The starting design was a nanobody set against a PaaI family thioesterase from Brevibacterium. It sat along a helix of the target and reached toward the loop just beyond it.

Target sequence: MIRKYRPVHGGAHVVIAESLASLHSYFISGRPVVGVDLNATHVRAAKDGHVHATATLNHHGRTMINHEVRMTDDEGRLLSIVRITNMVLGAKR

Starting nanobody: EVQLVESGGGLVQAGESLRLSCAASGSISSMSVAGWYRQPPGKQREGVAAINIDGLIIYAESVKGRFAISKANAKNTVYLQMNSLRPEDTAVYYCKVARRGRNYWGQGTQVTVSS

Modelled complex:
């Protein structure tokens, strides 16, 4: 059974991470991208305050770009890790 | 059908600041991404900063902490505040926006930083 709870900002971690990874993928490829895979692990419940997202580029290929996004609280504690894979649109093989 | 005009470039000394402006012919609130790229002399064009429709911002590592991108939707303008300029920031700076899957570029504005 999945424990149902909506901590402050918890559900937004995935949306923020995907948006940041997609923006960075667009930034480095210069081309539109789409999300093709996402995996999230939530390790701490979000509380009041801000969520800080840090994207790290894991792979930059012609067609696939992979990021890891770490979501931390104001005290630097890890809240979530999200991995996102984008596909570059219009890239030739 | 989106035209972009950059302004604010020029010659400055290292350590000084410049503010670039990019005026768009269409509403920037409908643009999915707006950003700044630069082409240093003899080098490939590289990304400097970008801001998306939700207000998320990304910077190149080399400019983080020194440059600030912003937009004023009411003025259809994207800005790049460049502080603590260095000679390696010398480049032609281009505004770029994405709308409906298409990229639009400005003509570029020269920034020259002397030591």
């Amino acid at each position: 059974m999945i424990r149902k709870y909506r901590p402050v900002h918890g559900g937004a971690h995935v949306v923020i991470a995907e948006s940041l990874a997609s923006l960075h993928s667009y930034f480095i490829s210069g081309r539109p991208v789409v999300g093709v895979d996402l995996n999230a692990t939530h390790v701490r419940a979000a509380k009041d305050g801000h969520v800080h997202a840090t994207a790290t580029l894991n792979h930059h290929g012609r067609t696939m770009i992979n990021h890891e996004v770490r979501m931390t609280d104001d005290e630097g504690r890890l809240l979530s890790i999200v991995r996102i894979t984008n596909m570059v649109l219009g890239a030739k093989r | 059908e989106v035209q972009l005009v950059e302004s604010g470039g020029g010659l400055v000394q290292a350590g000084e600041s410049l503010r670039l402006s990019c005026a768009a012919s269409g509403s920037i609130s409908s643009m999915s991404v707006a950003g700044w790229y630069r082409q240093p002399p003899g080098k490939q064009r590289e990304g400097v900063a970008a801001i998306n429709i939700d207000g998320l911002i990304i910077y190149a590592e080399s400019v983080k902490g020194r440059f600030a991108i912003s937009k004023a939707n009411a003025k259809n303008t994207v800005y790049l505040q460049m502080n603590s300029l260095r000679p390696e920031d010398t480049a032609v700076y281009y505004c770029k926006v994405a709308r409906r899957g298409r990229n639009y570029w400005g003509q570029g504005t020269q920034v020259t930083v002397s030591s």

Residues are numbered sequentially along each chain, not by an antibody scheme. All structures and binding effects described here are computed predictions, not experimental measurements.

From CDR1, the binder's Val33 lay against target Leu23 and Tyr26. In CDR2, Ala50 met target Phe27, Asn52 met Leu23, Leu56 met Ser19, and Ile58 spanned Leu23, His24 and Phe27. In CDR3, Ala98 rested on target Tyr26, Asn103 hydrogen-bonded to the same tyrosine, and both Lys96 and Asn103 bonded to the backbone of target Gly30. Each variant was made from the baseline, meaning the best design up to that point, and compared with it.

The first variant carried Ala98→Leu in CDR3, where the alanine had touched only target Tyr26. Predicted affinity rose sharply over the starting design. Leucine kept that contact and also reached target Pro32, probably burying nonpolar surface on two rings that a lone methyl group could not bridge. This variant became the baseline.

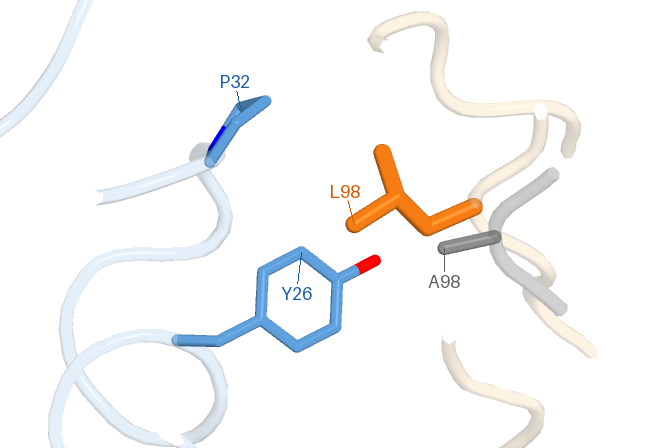
Ala98→Leu beside target Tyr26 and Pro32, with the old side chain in gray, the new one in orange and target residues in blue. Dashes in these pictures mark polar contacts in a single prediction; a bond that most other predictions lack is treated as absent in the text.

Asn52→Asp put a charge on a CDR2 residue that lay against target Leu23. The binder was expected to grip about as tightly as the baseline. Aspartate kept the contact, and the backbone of binder Gly55 gained a hydrogen bond to target Arg3. The similar shapes of the two side chains may explain the tolerance. Asparagine was retained.

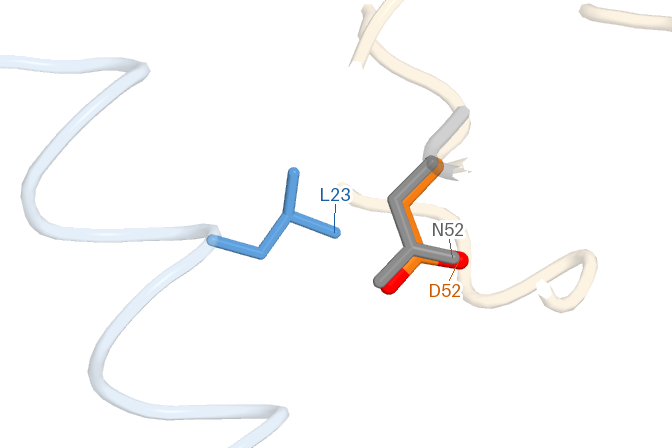
Asn52→Asp beside target Leu23.

Gly55→Thr added a side chain where CDR2 only grazed target Arg3. Modelled binding held steady. Threonine also just brushed the arginine, apparently too far out to contribute, and the baseline stood.

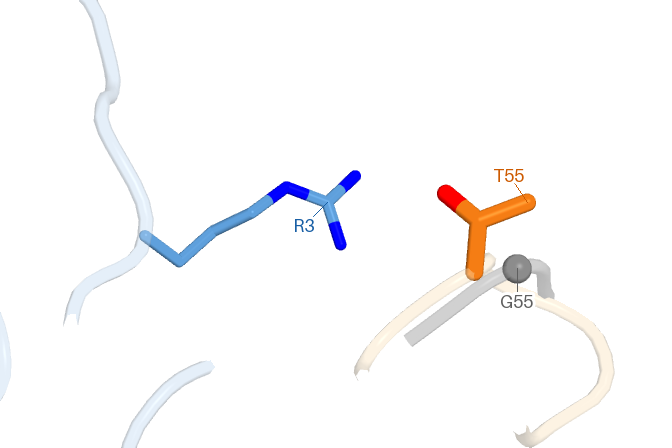
Gly55→Thr near target Arg3.

Asn52→Met and Ile58→Met came together. The asparagine had touched target Leu23, and the isoleucine Met1, Leu23, His24 and Phe27. The pair left the predicted hold far looser, and the binder could not be placed with confidence. Two long, flexible side chains may have fitted poorly against the helix, though neither can be blamed individually. Both were dropped.

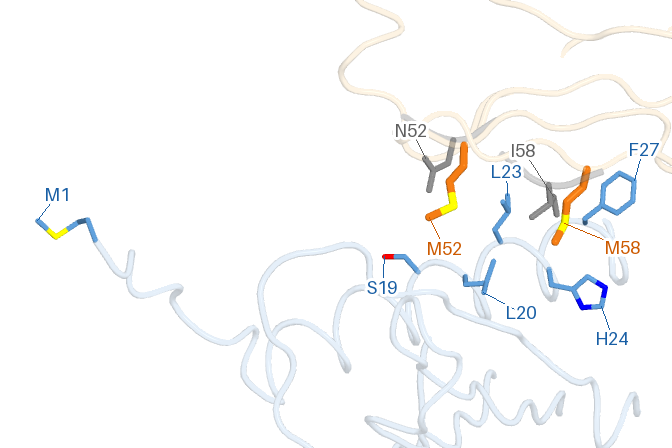
Asn52→Met and Ile58→Met with target Met1, Ser19, Leu20, Leu23, His24 and Phe27.

The next variant, Val33→Ile, lengthened the CDR1 side chain resting on target Leu23 and Tyr26. Computed affinity matched the baseline. Isoleucine met the same two residues, so its extra carbon seemed to find room but little new surface. Valine stayed.

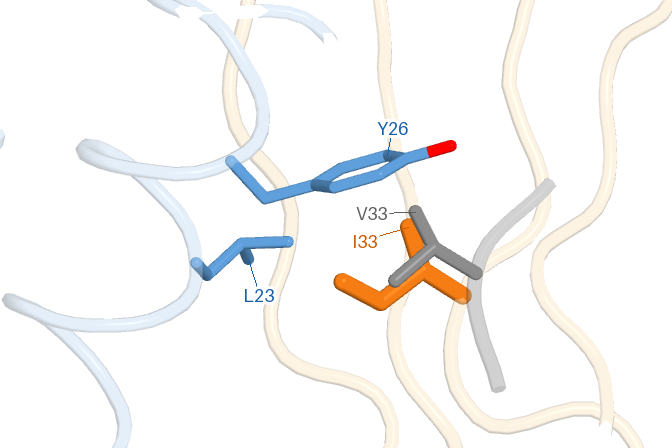
Val33→Ile against target Leu23 and Tyr26.

Leu98→Thr replaced the residue bridging target Tyr26 and Pro32. Once it was made, the binder was predicted to grip far more loosely, and no reliable pose emerged. Threonine is shorter and partly polar, and presumably could not cover both rings. Leucine was kept.

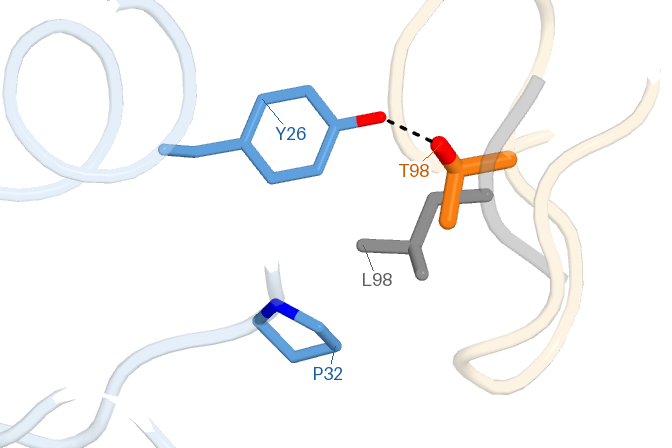
Leu98→Thr beside target Tyr26 and Pro32.

With Val33→Ala, which trimmed the side chain touching target Leu23 and Tyr26, modelled binding weakened greatly. Alanine still met Tyr26 but lost Leu23. Since valine and isoleucine both reached that leucine, the likely cost was a gap in the hydrophobic packing. The replacement was discarded.

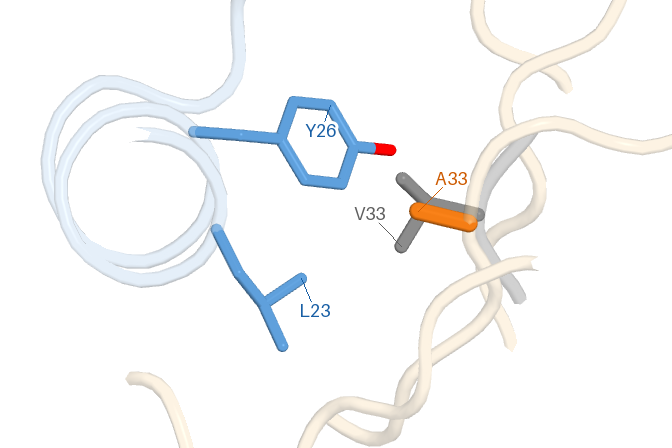
Val33→Ala with target Leu23 and Tyr26.

Ala50→Thr enlarged the CDR2 residue facing target Phe27. It left the predicted hold much as it was. Threonine lay against the same ring and gained no other partner, which suggested a little spare room there. The baseline kept alanine.

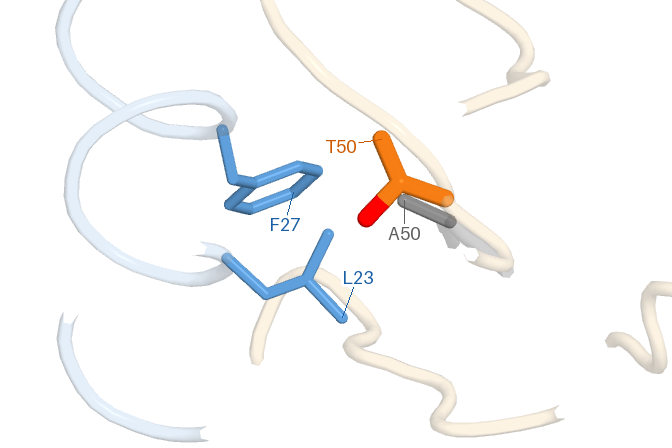
Ala50→Thr near target Leu23 and Phe27.

Another variant combined Asp54→Leu in CDR2 with Gly101→Leu in CDR3. The aspartate had no consistent target contact, and the glycine barely reached target Pro32. Predicted affinity increased. Leu101 settled onto target Pro32 and Leu89, while Leu54 only skimmed Ser19. The new hydrophobic packing makes Leu101 the more plausible source, but removing the aspartate's charge could also have mattered, and neither replacement was tried alone. Both entered the baseline.

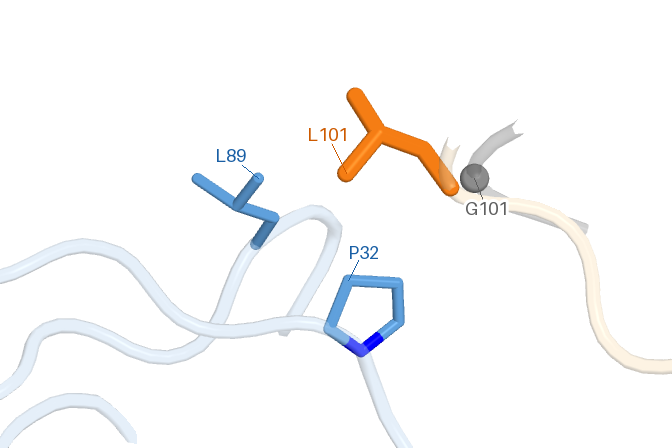
Gly101→Leu with target Pro32 and Leu89.

Ile58→Arg changed a residue that by then touched target Leu20, Leu23, His24 and Phe27. The binder was expected to grip far more loosely than the baseline. Arginine lost Leu20, kept the other three and added a hydrogen bond to His24. That bond probably could not repay the cost of putting a long, charged side chain into a largely nonpolar patch. It was not carried forward.

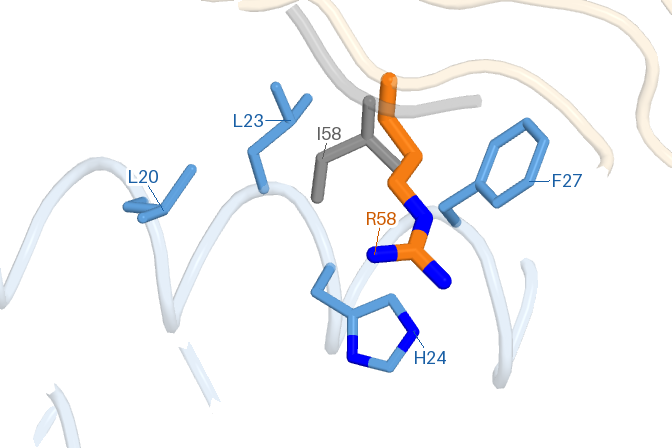
Ile58→Arg among target Leu20, Leu23, His24 and Phe27.

With Asn52→Tyr, an aromatic ring replaced the small amide lying on target Leu23. Computed binding weakened severely, and the binder's position became uncertain. As aspartate had been tolerated, bulk was the likely problem so close to the helix. Asparagine remained.

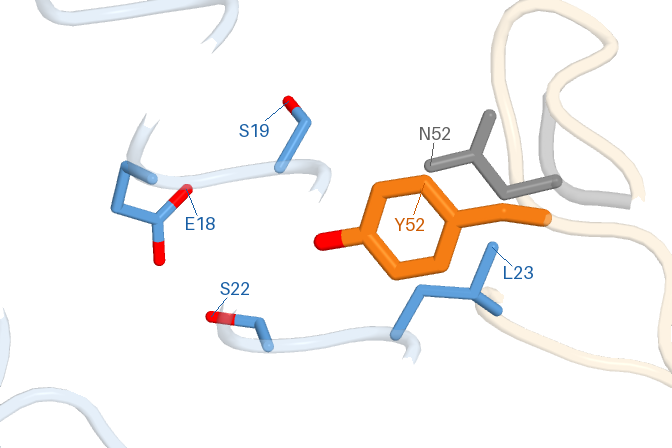
Asn52→Tyr with target Glu18, Ser19, Ser22 and Leu23.

Ile58→Val took one carbon from the side chain touching target Leu20, Leu23, His24 and Phe27. It left the predicted hold tighter. Valine gave up Leu20, kept the other three and picked up target Ile2. A more compact branched residue may have let the surfaces settle together, although the exchange of contacts does not itself explain the gain. Val58 joined the baseline.

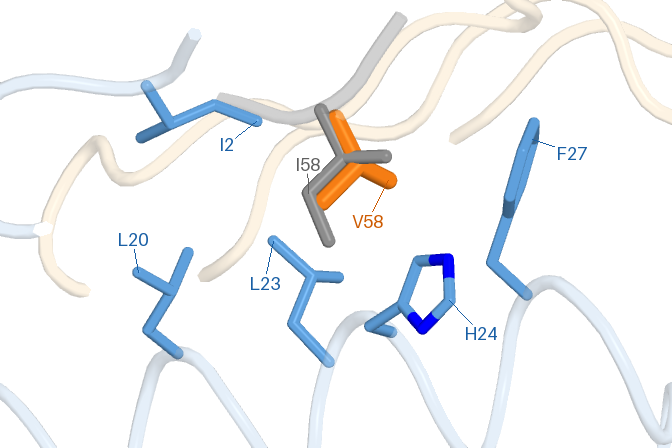
Ile58→Val among target Ile2, Leu20, Leu23, His24 and Phe27.

The variant Leu98→Phe placed a larger hydrophobic group at the site touching target Tyr26 and Pro32. Modelled affinity decreased. Phenylalanine kept both contacts, but the binder's Leu101 lost its packing on target Pro32 and Leu89. The rigid ring seemed to secure its own place at its neighbor's expense, and leucine stayed.

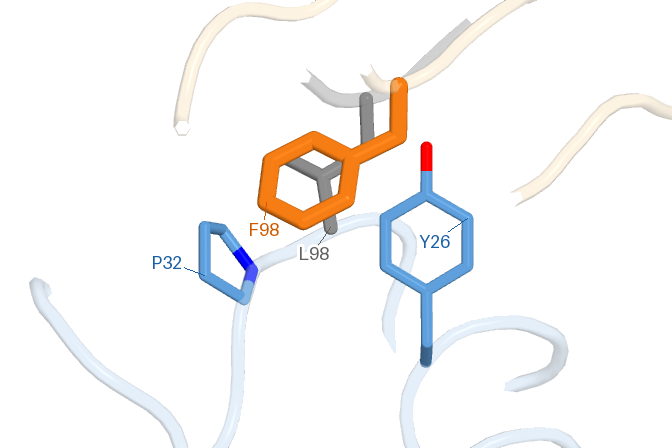
Leu98→Phe against target Tyr26 and Pro32.

Leu98→Asn and Leu101→Ile altered both CDR3 leucines, the first of which lay on target Tyr26 and Pro32, and the second on Pro32 and Leu89. The binder was predicted to grip much more loosely. Asn98 kept only Tyr26, Ile101 made no lasting contact, and binder Asn103 stopped packing against Tyr26. Polarity at one position and altered branching at the other could each have helped uncover the proline. Neither replacement was kept.

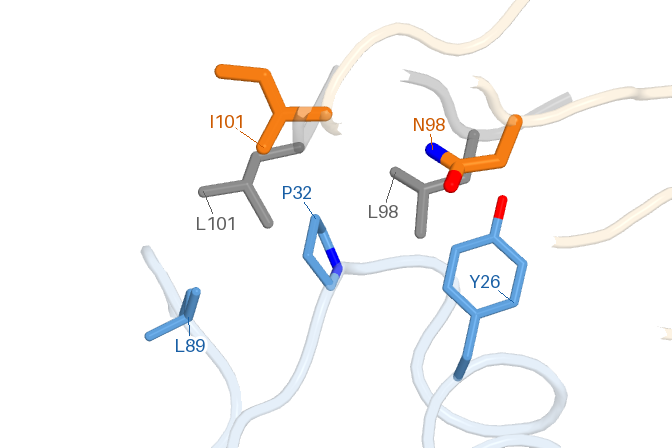
Leu98→Asn and Leu101→Ile with target Tyr26, Pro32 and Leu89.

With Ala50→Met, at the small residue facing target Phe27, computed binding weakened. Methionine touched more of the target, meeting Leu23, Tyr26 and Phe27, while binder Asn52 lost a hydrogen bond it had by then formed with target Ser19. The long side chain may have crowded the interface and shifted CDR2, so added contacts need not mean a better fit. Alanine was retained.

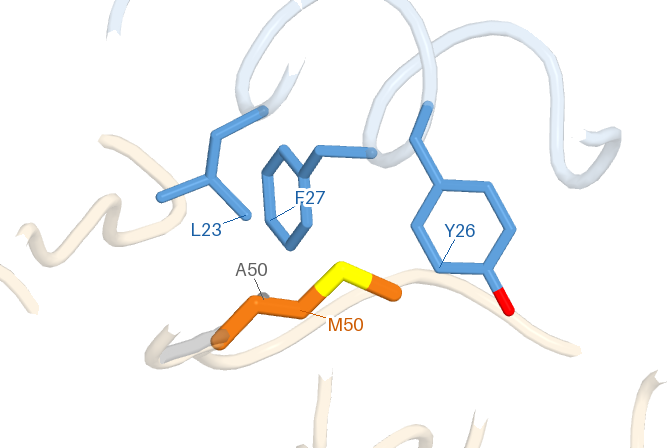
Ala50→Met against target Leu23, Tyr26 and Phe27.

Val33→Ile was tried again on the updated baseline, where valine still lay on target Leu23 and Tyr26. It left the predicted hold essentially unchanged. Isoleucine kept both partners, binder Val58 gained target Met1, and the bond from binder Asn52 to target Ser19 disappeared. Losing that bond was therefore not always costly. The baseline did not change.

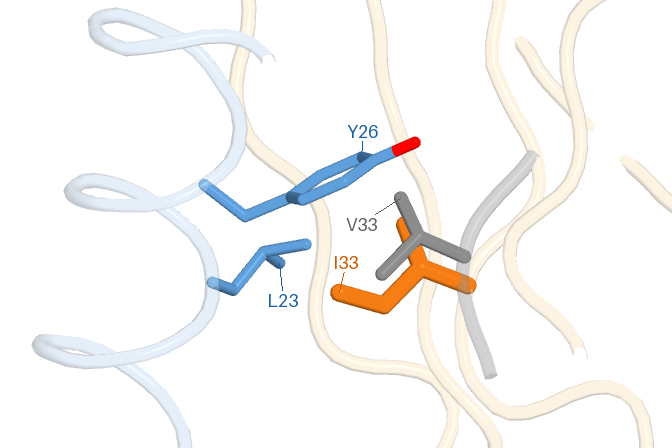
Val33→Ile on the updated baseline, with target Leu23 and Tyr26.

A further variant paired Ala50→Val with Leu54→Ile. The alanine had rested on target Phe27, and the leucine had grazed Ser19. Expected affinity was level with the baseline. Val50 added target Leu23, Ile54 brushed Arg3 and Ser19, and binder Asn52 again lost its bond to Ser19. Modest growth at position 50 seemed acceptable, as it had with threonine, though opposing effects could have cancelled. Neither replacement was adopted.

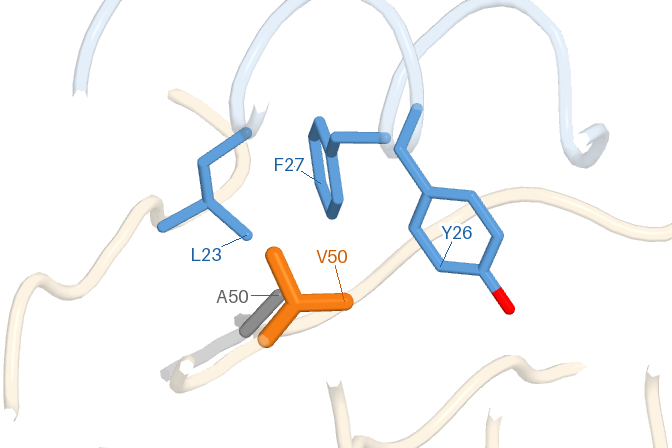
Ala50→Val with target Leu23, Tyr26 and Phe27.

Asn52→Leu and Leu101→Arg were made together. The asparagine had bonded to target Ser19 and touched Leu23, while the leucine had covered Pro32 and Leu89. The predicted grip was far looser, with no dependable pose. Leucine may have suited the small polar site poorly, or arginine the nonpolar patch, but the pairing could not separate these explanations. Both were set aside.

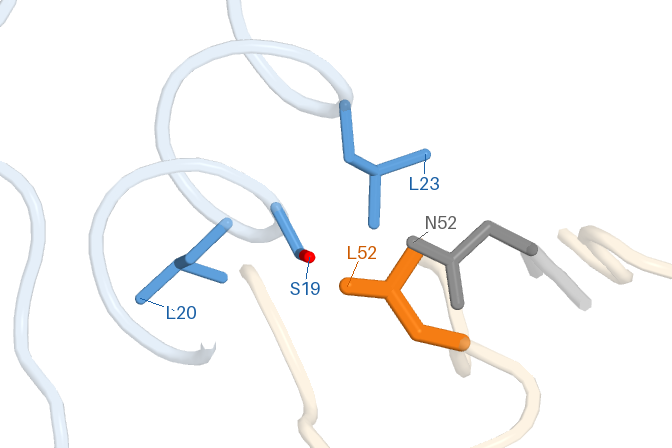
Asn52→Leu with target Ser19, Leu20 and Leu23.

Leu56→Lys and Val58→Gly changed two CDR2 residues. The leucine had lain on target Ser19 and Leu20, and the valine on Ile2, Leu23, His24 and Phe27. With these replacements, modelled binding weakened drastically, and the binder had no convincing placement. Adding a charge and removing a side chain probably stripped much of the hydrophobic cover from the helix, in shares that remain unknown. The baseline stood.

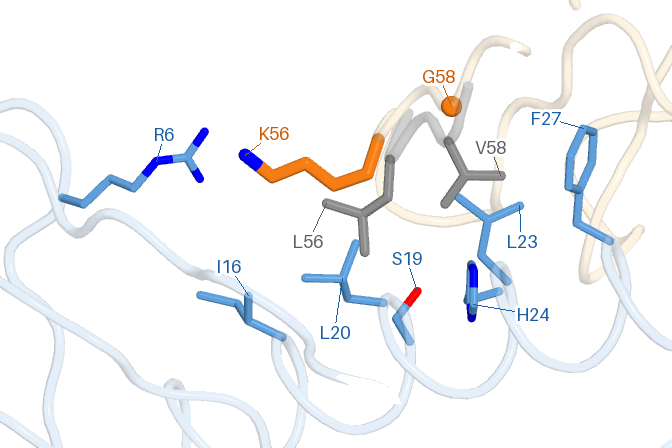
Leu56→Lys and Val58→Gly with target Arg6, Ile16, Ser19, Leu20, Leu23, His24 and Phe27.

The best design overall carried Asp54→Leu, Ile58→Val, Ala98→Leu and Gly101→Leu. It was predicted to bind far better than the starting nanobody, with a confidently modelled interface.

Final nanobody: EVQLVESGGGLVQAGESLRLSCAASGSISSMSVAGWYRQPPGKQREGVAAINILGLIVYAESVKGRFAISKANAKNTVYLQMNSLRPEDTAVYYCKVLRRLRNYWGQGTQVTVSS

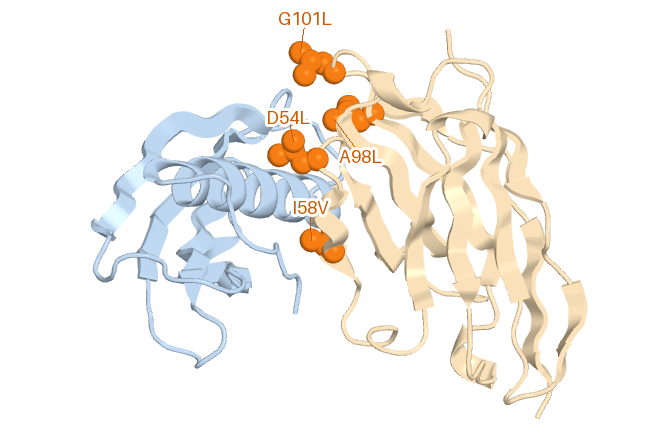
The final complex, with the target in pale blue, the binder in pale orange and the side chains that differ from the start as orange spheres.

The predictions favored a binder that covered the target's Leu23, Tyr26 and Phe27 and continued onto Pro32 and Leu89 with well-sized aliphatic side chains. On the binder, that meant leucine at 98, valine or isoleucine at 33, valine at 58 and a small residue at 50. Leucines at 56 and 101 extended the packing, although neither was tested in isolation. Position 52 suited a small polar residue, asparagine or aspartate, while 54 and 55 stayed at the fringe. Hydrogen bonds framed this core: binder Lys96 and Asn103 to the backbone of target Gly30, Asn103 to target Tyr26, and framework Tyr37 to the backbone of target Phe27. None of those three binder residues was varied.

The predictions disfavored shrinking position 33 to alanine, putting a long side chain at 50 or a bulky one at 52, placing arginine at 58, and using a short, polar or aromatic residue at 98. They favored a close hydrophobic fit that left neighboring contacts intact over extra bulk or an isolated new hydrogen bond.